Target, thioredoxin from an Armatimonadota bacterium (the sequence may be a single domain of it): MAVPKNPQSRVTAVKNISSSAKSVKKTKPAAQAKLPKLVDLGAEKCMPCKMMVPVLEELRKEYKGKLEVVFIDVWKDRDAGEKYKIRAIPTQIFYDKNGKELARHEGYIPKEDIIKIFKEKGVEL
Starting design, a 67-residue minibinder: QNEEEYELIININGEEYSIYIEKEEGGRYLVTFFDNKGFAIARFAKNEKEAYRIIEEFIEYFKRRNQ

Computed backbone of the complex, before any changes:
Amino acid sequence: MAVPKNPQSRVTAVKNISSSAKSVKKTKPAAQAKLPKLVDLGAEKCMPCKMMVPVLEELRKEYKGKLEVVFIDVWKDRDAGEKYKIRAIPTQIFYDKNGKELARHEGYIPKEDIIKIFKEKGVEL
Amino acid sequence: QNEEEYELIININGEEYSIYIEKEEGGRYLVTFFDNKGFAIARFAKNEKEAYRIIEEFIEYFKRRNQ
């Protein structure tokens, strides 16, 4: 039972949506090239998160200009854990070039599987 | 008091898993599950009771996967 009993507790998301819909300044990233994005949420002391470091470095090197790779330390940025609603680290969140969330993965994941997930979701890197 | 990490080693259906329990500043716990073959994950727990419940959940999950 690695899957939590109900990640569908999205009732709380209603409040989030309501707040966002009112006065969020709609800050859209402006003139930057749009790329699919991988966000890895983790922590410096977390052993599985340390295992992701070489994976992220390889992705940044091999897919420069084709994939945006972001690491967020949820121990240092406490709001990030709540914002992304994660309960496990590392967690990878996969976004297409338009910012649509495509998938999530919890735990260590090798580079090849990250590429496979993007491909399965329609994003060819 | 429990700012030190400690490790439990468990065997589930012939597979060996390491569980690390670490207390963070602010009283939260981090529970890491690792098999040294590529499976590795950590979860936050708000207190010690939840940390042990997470350990039980991981043990049950892997027992069922190996049926």
């Amino acid at each position: 039972m690695a899957v939590p009993k109900n990640p569908q507790s999205r009732v709380t998301a209603v409040k989030n949506i309501s707040s966002s819909a009112k006065s969020v300044k709609k800050t859209k990233p402006a003139a930057q090239a749009k790329l699919p994005k991988l966000v890895d949420l983790g922590a410096e002391k977390c052993m599985p998160c340390k295992m992701m470091v070489p994976v992220l470095e390889e992705l940044r090197k091999e897919y420069k200009g084709k994939l945006e790779v972001v690491f967020i330390d949820v121990w240092k940025d406490r709001d990030a854990g709540e914002k992304y609603k994660i309960r496990a680290i590392p967690t990878q969140i996969f976004y297409d070039k338009n910012g649509k969330e495509l998938a999530r993965h919890e735990g260590y994941i090798p580079k090849e599987d990250i590429i496979k997930i993007f491909k399965e979701k329609g994003v060819e890197l | 008091q429990n700012e030190e990490e400690y490790e439990l080693i468990i065997n589930i259906n012939g597979e060996e898993y390491s569980i690390y329990i670490e207390k963070e500043e602010g009283g939260r716990y981090l529970v890491t599950f690792f098999d040294n073959k590529g499976f590795a994950i950590a979860r936050f727990a708000k207190n010690e009771k939840e940390a042990y419940r997470i350990i039980e959940e991981f043990i049950e999950y892997f027992k069922r996967r190996n049926q």

All structures and binding outcomes described here were computed, and none was measured.

### A42->V/R43->E

Both mutations lay on the binder's strand 4. In the starting design, the first template, A42 made a backbone-backbone H-bond with the target's I89. R43 packed against the target's A88, with its positive charge close to that of the target's R87.

Predicted affinity was much lower, and the starting design remained the template. The model gave no dependable placement for either new side chain. E43 should have relieved the like charges, so charge alone does not account for the result; the extra bulk of V42 against the target may have contributed, but the two changes were not separated.

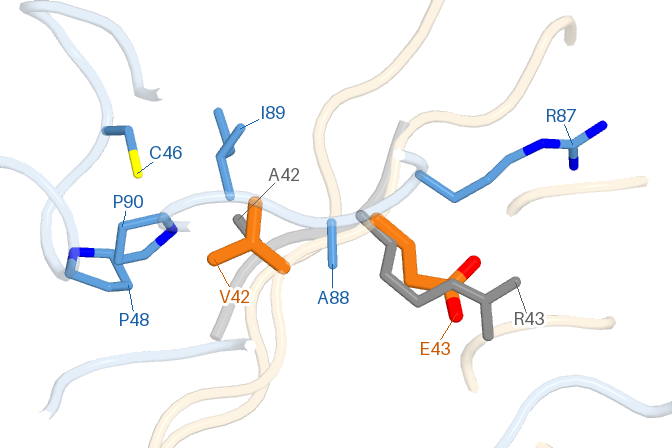
A42->V/R43->E on the template's pose, with the old side chains in gray, the new ones in orange and the target's C46, P48, R87, A88, I89 and P90 in blue. Dashes in these pictures mark polar contacts in a single prediction; some don't hold up in repeat predictions, and the text doesn't count them.

### F58->Y

F58 sat on the binder's helix 1 and had no lasting contact with the target. The mutation added a hydroxyl group to the ring and kept its aromatic character.

This design was predicted to bind more tightly, and it became the template. Y58 did not touch the target either. The modelled differences appeared at the binder's F44, which gained a backbone-backbone H-bond with the target's R87 and packed on A88. Any benefit from Y58 would therefore be indirect, and the contacts do not show how it arose.

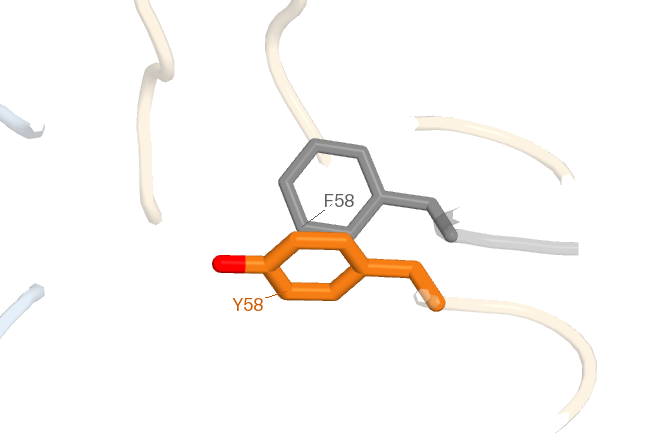
F58->Y on helix 1, where no target residue is close enough to be drawn.

### I41->V/A51->M

I41, on strand 4, packed against the target's A88, E106 and G107. A51, on helix 1, made no steady contact with the target.

Predicted affinity was lower, so the F58->Y design stayed as the template. V41 kept only its packing on G107, and M51 still did not reach the target. The smaller valine probably covered less of the surface, although the effect of M51 cannot be separated from it.

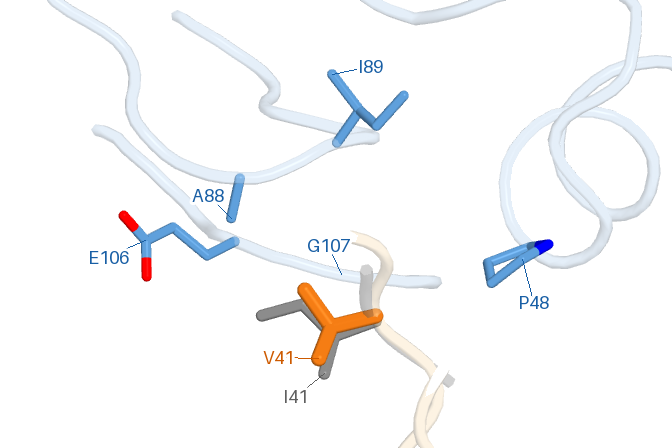
I41->V on strand 4, with the target's P48, A88, I89, E106 and G107.

### G38->M/I41->F

G38, in a loop of the binder, made only slight contact with the target's Y108. I41 still packed on the target's A88, E106 and G107. Both mutations brought in larger side chains.

The design was predicted to bind far more weakly, and the template did not change. Neither M38 nor F41 could be placed reliably. The likeliest explanation is that there was too little room for the added bulk, but the pair does not reveal which residue mattered more.

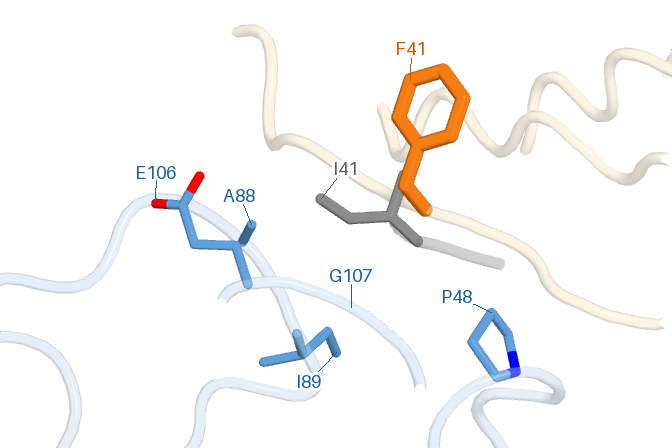
I41->F on the template's pose, with the target's P48, A88, I89, E106 and G107.

### R28->E/T32->Q/I41->V/Y61->E

Three of these mutations were at the interface. On strand 3, R28 packed on the target's W75 and T32 on its P48; on strand 4, I41 packed on A88, E106 and G107. Y61, on helix 1, had no steady contact with the target.

Predicted affinity was higher, and this design became the new template. E28 formed a salt bridge with the target's R78, Q32 made an H-bond to the backbone of M47, and V41 packed on G107. E61 remained without a steady contact. Elsewhere, the binder's E24 gained a salt bridge with K45 and R43 an H-bond to the backbone of R87, while F44 lost its contacts with R87 and A88. Opposite charges at E28 and R78 offer a plausible reason, but four mutations arrived together and none can be credited alone.

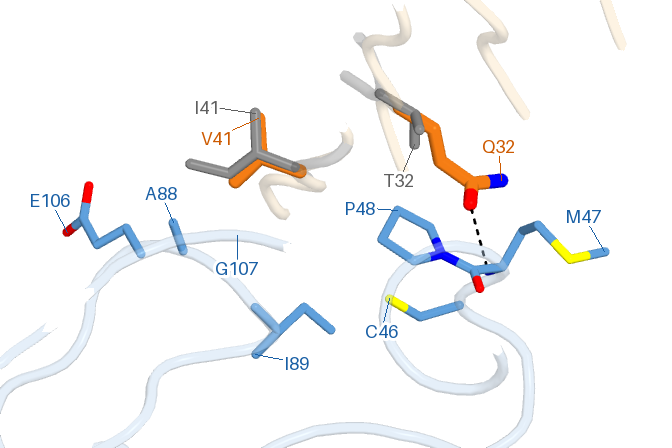
I41->V and T32->Q, with the target's C46, M47, P48, A88, I89, E106 and G107.

### E3->P

E3 sat in a loop of the binder and did not steadily touch the target. Proline removed its negative charge and made the chain more rigid there.

Predicted affinity was essentially unchanged, and the template was kept. P3 made no steady contact, yet two contacts elsewhere disappeared from the model: the packing of E24 on the target's W75 and the salt bridge between E28 and R78. The contacts do not explain why their loss left the prediction level.

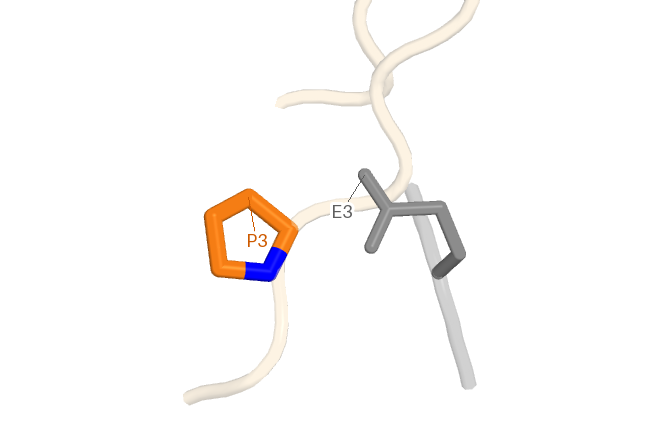
E3->P, with the old binder laid onto the new pose and no target residue close enough to be drawn.

### Q1->N/I10->V/Q32->R/F44->H

Q1, in a loop, and I10, on strand 1, had no steady contact with the target. Q32 made an H-bond to the backbone of the target's M47, and F44, on strand 4, packed on W75 and I89.

This design was predicted to bind far more weakly, leaving the template in place. No reliable arrangement emerged for the four new residues. Histidine is more polar than phenylalanine and probably suited the apolar surface of W75 and I89 less well, though the other mutations may have contributed.

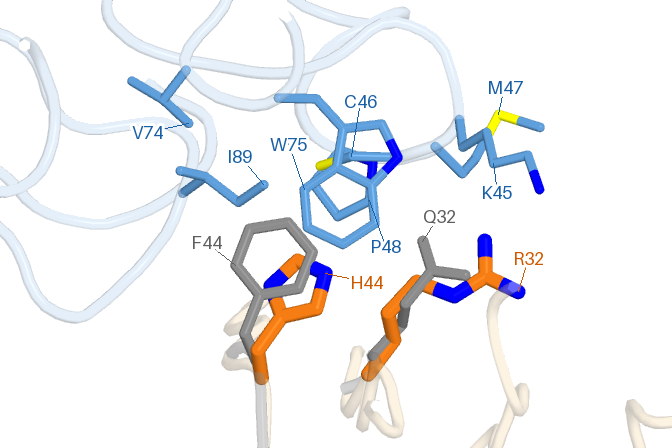
F44->H and Q32->R on the template's pose, with the target's K45, C46, M47, P48, V74, W75 and I89.

### V41->G

V41 packed on the target's G107 from strand 4. Glycine took away the whole side chain.

Predicted affinity was much lower, and the template stayed as it was. The model no longer held residue 41 in a trustworthy position. As this was the only mutation, the drop can be assigned to it: glycine has no side chain to pack and makes a strand more flexible, and either effect could be responsible.

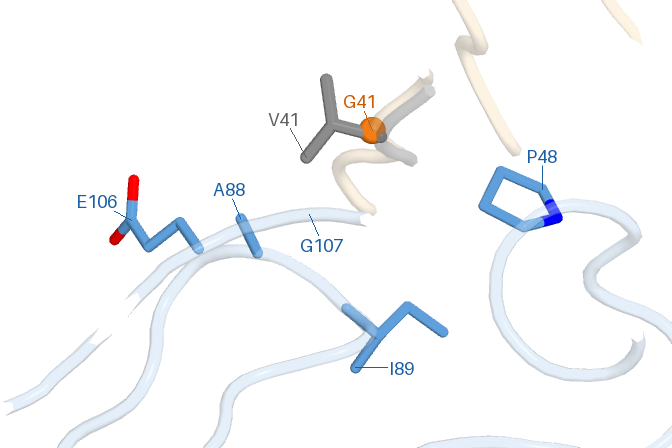
V41->G on the template's pose, with the target's P48, A88, I89, E106 and G107.

### E24->D

E24, on strand 2, formed a salt bridge with the target's K45 and packed on W75. Aspartate carries the same charge on a shorter side chain.

The design was predicted to bind more weakly, so E24 was retained in the template. D24 still packed on W75 but lost the salt bridge, probably because it was too short to maintain it. A new contact between the binder's Q32 and the target's P48 did not make up the difference.

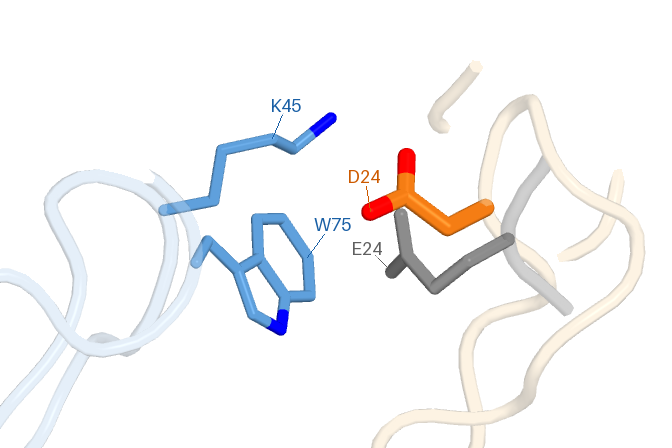
E24->D on strand 2, with the target's K45 and W75.

### E4->N/E24->L

E4 was a loop residue without a steady target contact. E24 again supplied the salt bridge with K45 and the packing on W75. Both mutations removed a negative charge.

Predicted affinity was higher, and this design became the template. L24 packed on both K45 and W75, and the binder's F44 gained packing on A43; N4 touched nothing steadily. Leucine probably offered W75 a better apolar partner, which would outweigh the lost salt bridge, but E4->N was not tested separately.

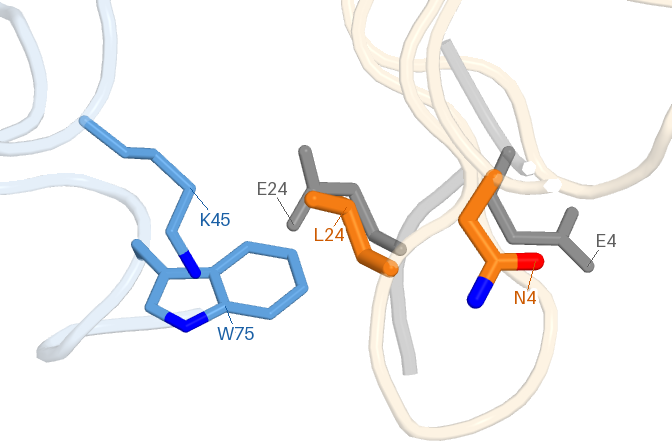
E24->L/E4->N, with the target's K45 and W75.

### N13->H/Q32->S/V41->T/E50->D

N13, in a loop, and E50, on helix 1, had no steady contact with the target. Q32 made its H-bond to the backbone of M47, and V41 packed on G107.

Predicted affinity was lower, and the template was unchanged. S32 packed on P48 instead of bonding to M47, while T41 made an H-bond to the backbone of I89. H13 and D50 made no steady contacts. Around them, L24 and L30 lost their packing on K45, L30 gained packing on C46, and R43 lost its H-bond to the backbone of R87. The shorter serine probably cost the M47 bond, but the overall drop belongs to the group.

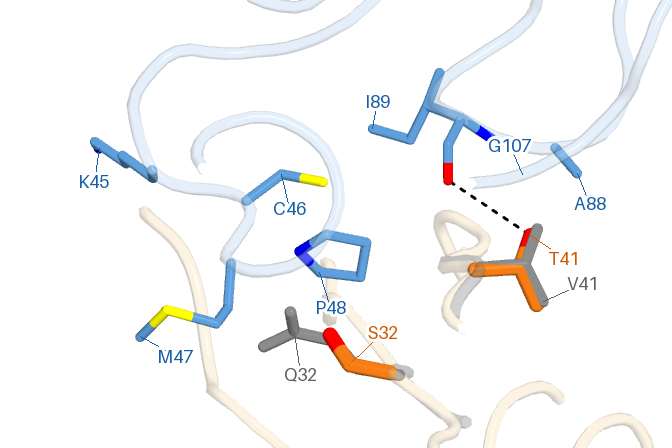
V41->T and Q32->S, with the target's K45, C46, M47, P48, A88, I89 and G107.

### A40->L/F44->W

Both residues were on strand 4. A40 packed on the target's P48 and M51 and shared a backbone-backbone H-bond with Y108, while F44 packed on A43, W75 and I89.

The design was predicted to bind far more weakly, and the template held. Neither L40 nor W44 settled into a credible position. Both side chains were larger than those they replaced, so crowding is a reasonable inference, without showing which one caused it.

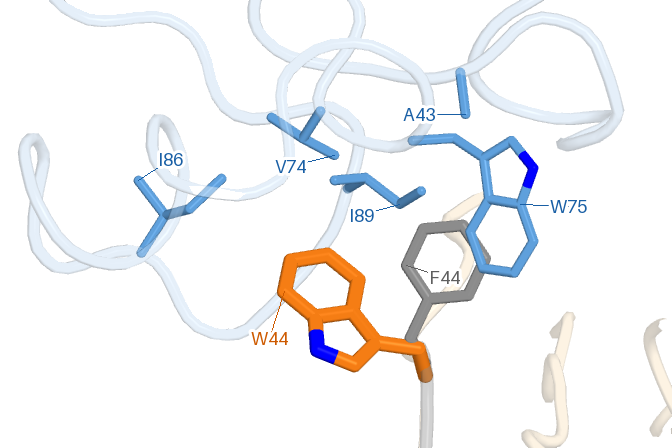
F44->W on the template's pose, with the target's A43, V74, W75, I86 and I89.

### L30->M/Q32->E/V41->T/A42->V

On strand 3, L30 packed on the target's K45 and Q32 made an H-bond to the backbone of M47. On strand 4, V41 packed on G107, and A42 packed on P48 while keeping its backbone-backbone H-bond with I89.

Predicted affinity was much lower, so the template remained. None of the four new residues had a pose that could be relied upon. Valine may have been too bulky at position 42, but with four interface residues changed, the cause stays open.

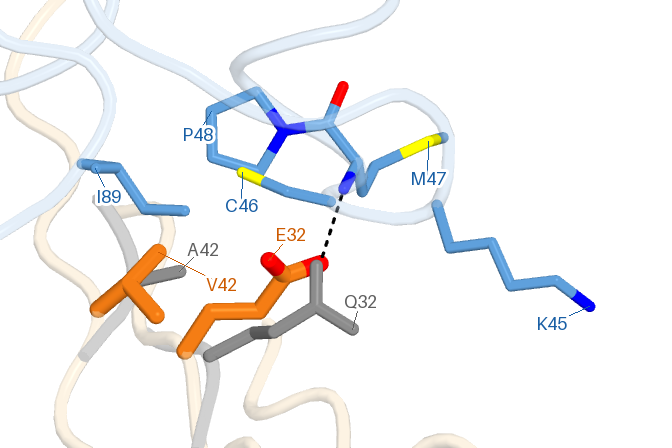
A42->V and Q32->E, with the target's K45, C46, M47, P48 and I89.

### N13->Y

N13 lay in a loop of the binder, without a steady contact with the target. Tyrosine brought a much larger, aromatic side chain.

Predicted affinity barely moved, and the template was kept. Y13 did not steadily touch the target either, which fits a position outside the interface.

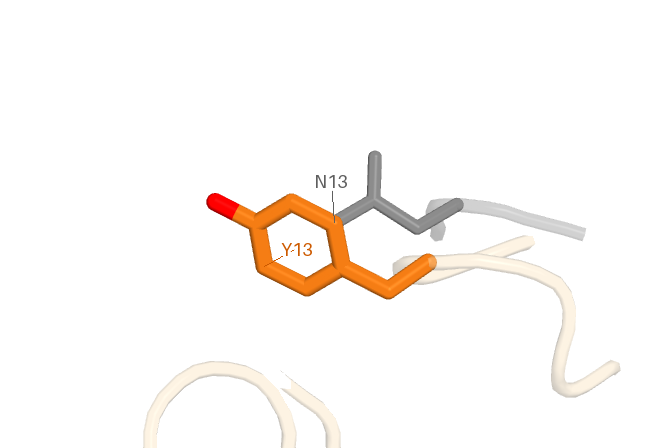
N13->Y in its loop, where no target residue is close enough to be drawn.

### L24->H/F34->W/A42->E/F44->E

All four residues faced the target. L24 packed on K45 and W75, F34 on M47 and P48, and F44 on A43, W75 and I89. A42 packed on P48 and held its backbone-backbone H-bond with I89.

The design was predicted to bind far more weakly, and the template stayed. The model was unsure where any of the new side chains belonged. E42 and E44 placed negative charges against a largely apolar surface, a likely source of trouble, although the individual effects are unknown.

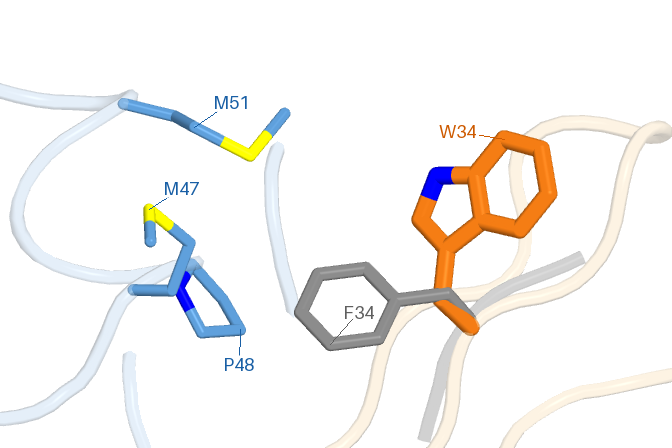
F34->W on the template's pose, with the target's M47, P48 and M51.

### E25->Q/F34->N

E25, in a loop, made marginal contact with the target's W75. F34, on strand 3, packed on M47 and P48.

Predicted affinity was much lower, and the template was again unchanged. Neither Q25 nor N34 was placed with confidence. Asparagine is small and polar and would be expected to cover M47 and P48 poorly, but the part played by E25->Q was not isolated.

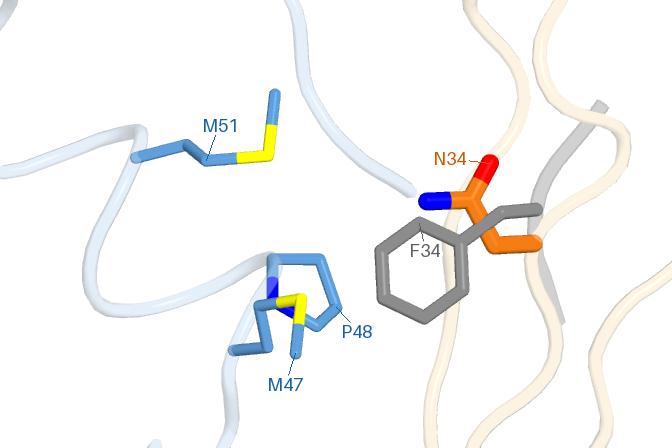
F34->N on strand 3, with the target's M47, P48 and M51.

### The final design

The best design overall was the one that introduced E4->N/E24->L, which also carried F58->Y and R28->E/T32->Q/I41->V/Y61->E. Its predicted affinity was far higher than that of the starting design.

Final design: QNENEYELIININGEEYSIYIEKLEGGEYLVQFFDNKGFAVARFAKNEKEAYRIIEEYIEEFKRRNQ

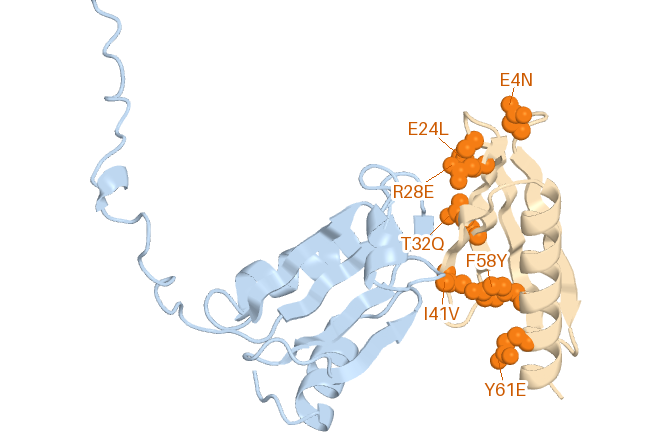
The whole final complex, with the target in pale blue, the binder in pale orange and the side chains that differ from the starting design as orange spheres.

### What this target wants from a binder

The predictions favor an apolar face on the binder, with a few polar groups around it. Position 24 should reach W75 and K45: leucine was part of the best design, while shortening glutamate to aspartate was unfavorable by itself. Phenylalanine is the best-supported choice at 44, against W75 and I89, and at 34, against M47 and P48. Every replacement tried at either position accompanied a large predicted loss, though always alongside other mutations.

Position 41, beside G107, needs a side chain of moderate size. Valine served in the best design, and glycine alone was strongly unfavorable; phenylalanine and threonine appeared only in weaker combinations. Alanine looks best at 40 and 42, where the strand also bonds to the backbone of Y108 and I89. Larger residues there always came with large predicted losses, but never alone.

Among the polar positions, glutamine at 32 can bond to the backbone of M47, and serine, arginine and glutamate all occurred in weaker designs. Glutamate at 28 suits the positive charge of R78, and E57 similarly pairs with R87. R43 is less clear-cut: it lies near the like charge of R87 but also bonds to that residue's backbone, and its only replacement was tested together with A42->V. The predictions advise against adding bulk on strand 4 or placing charge against the apolar patch. Changes in the loops at 3 and 13 made little difference.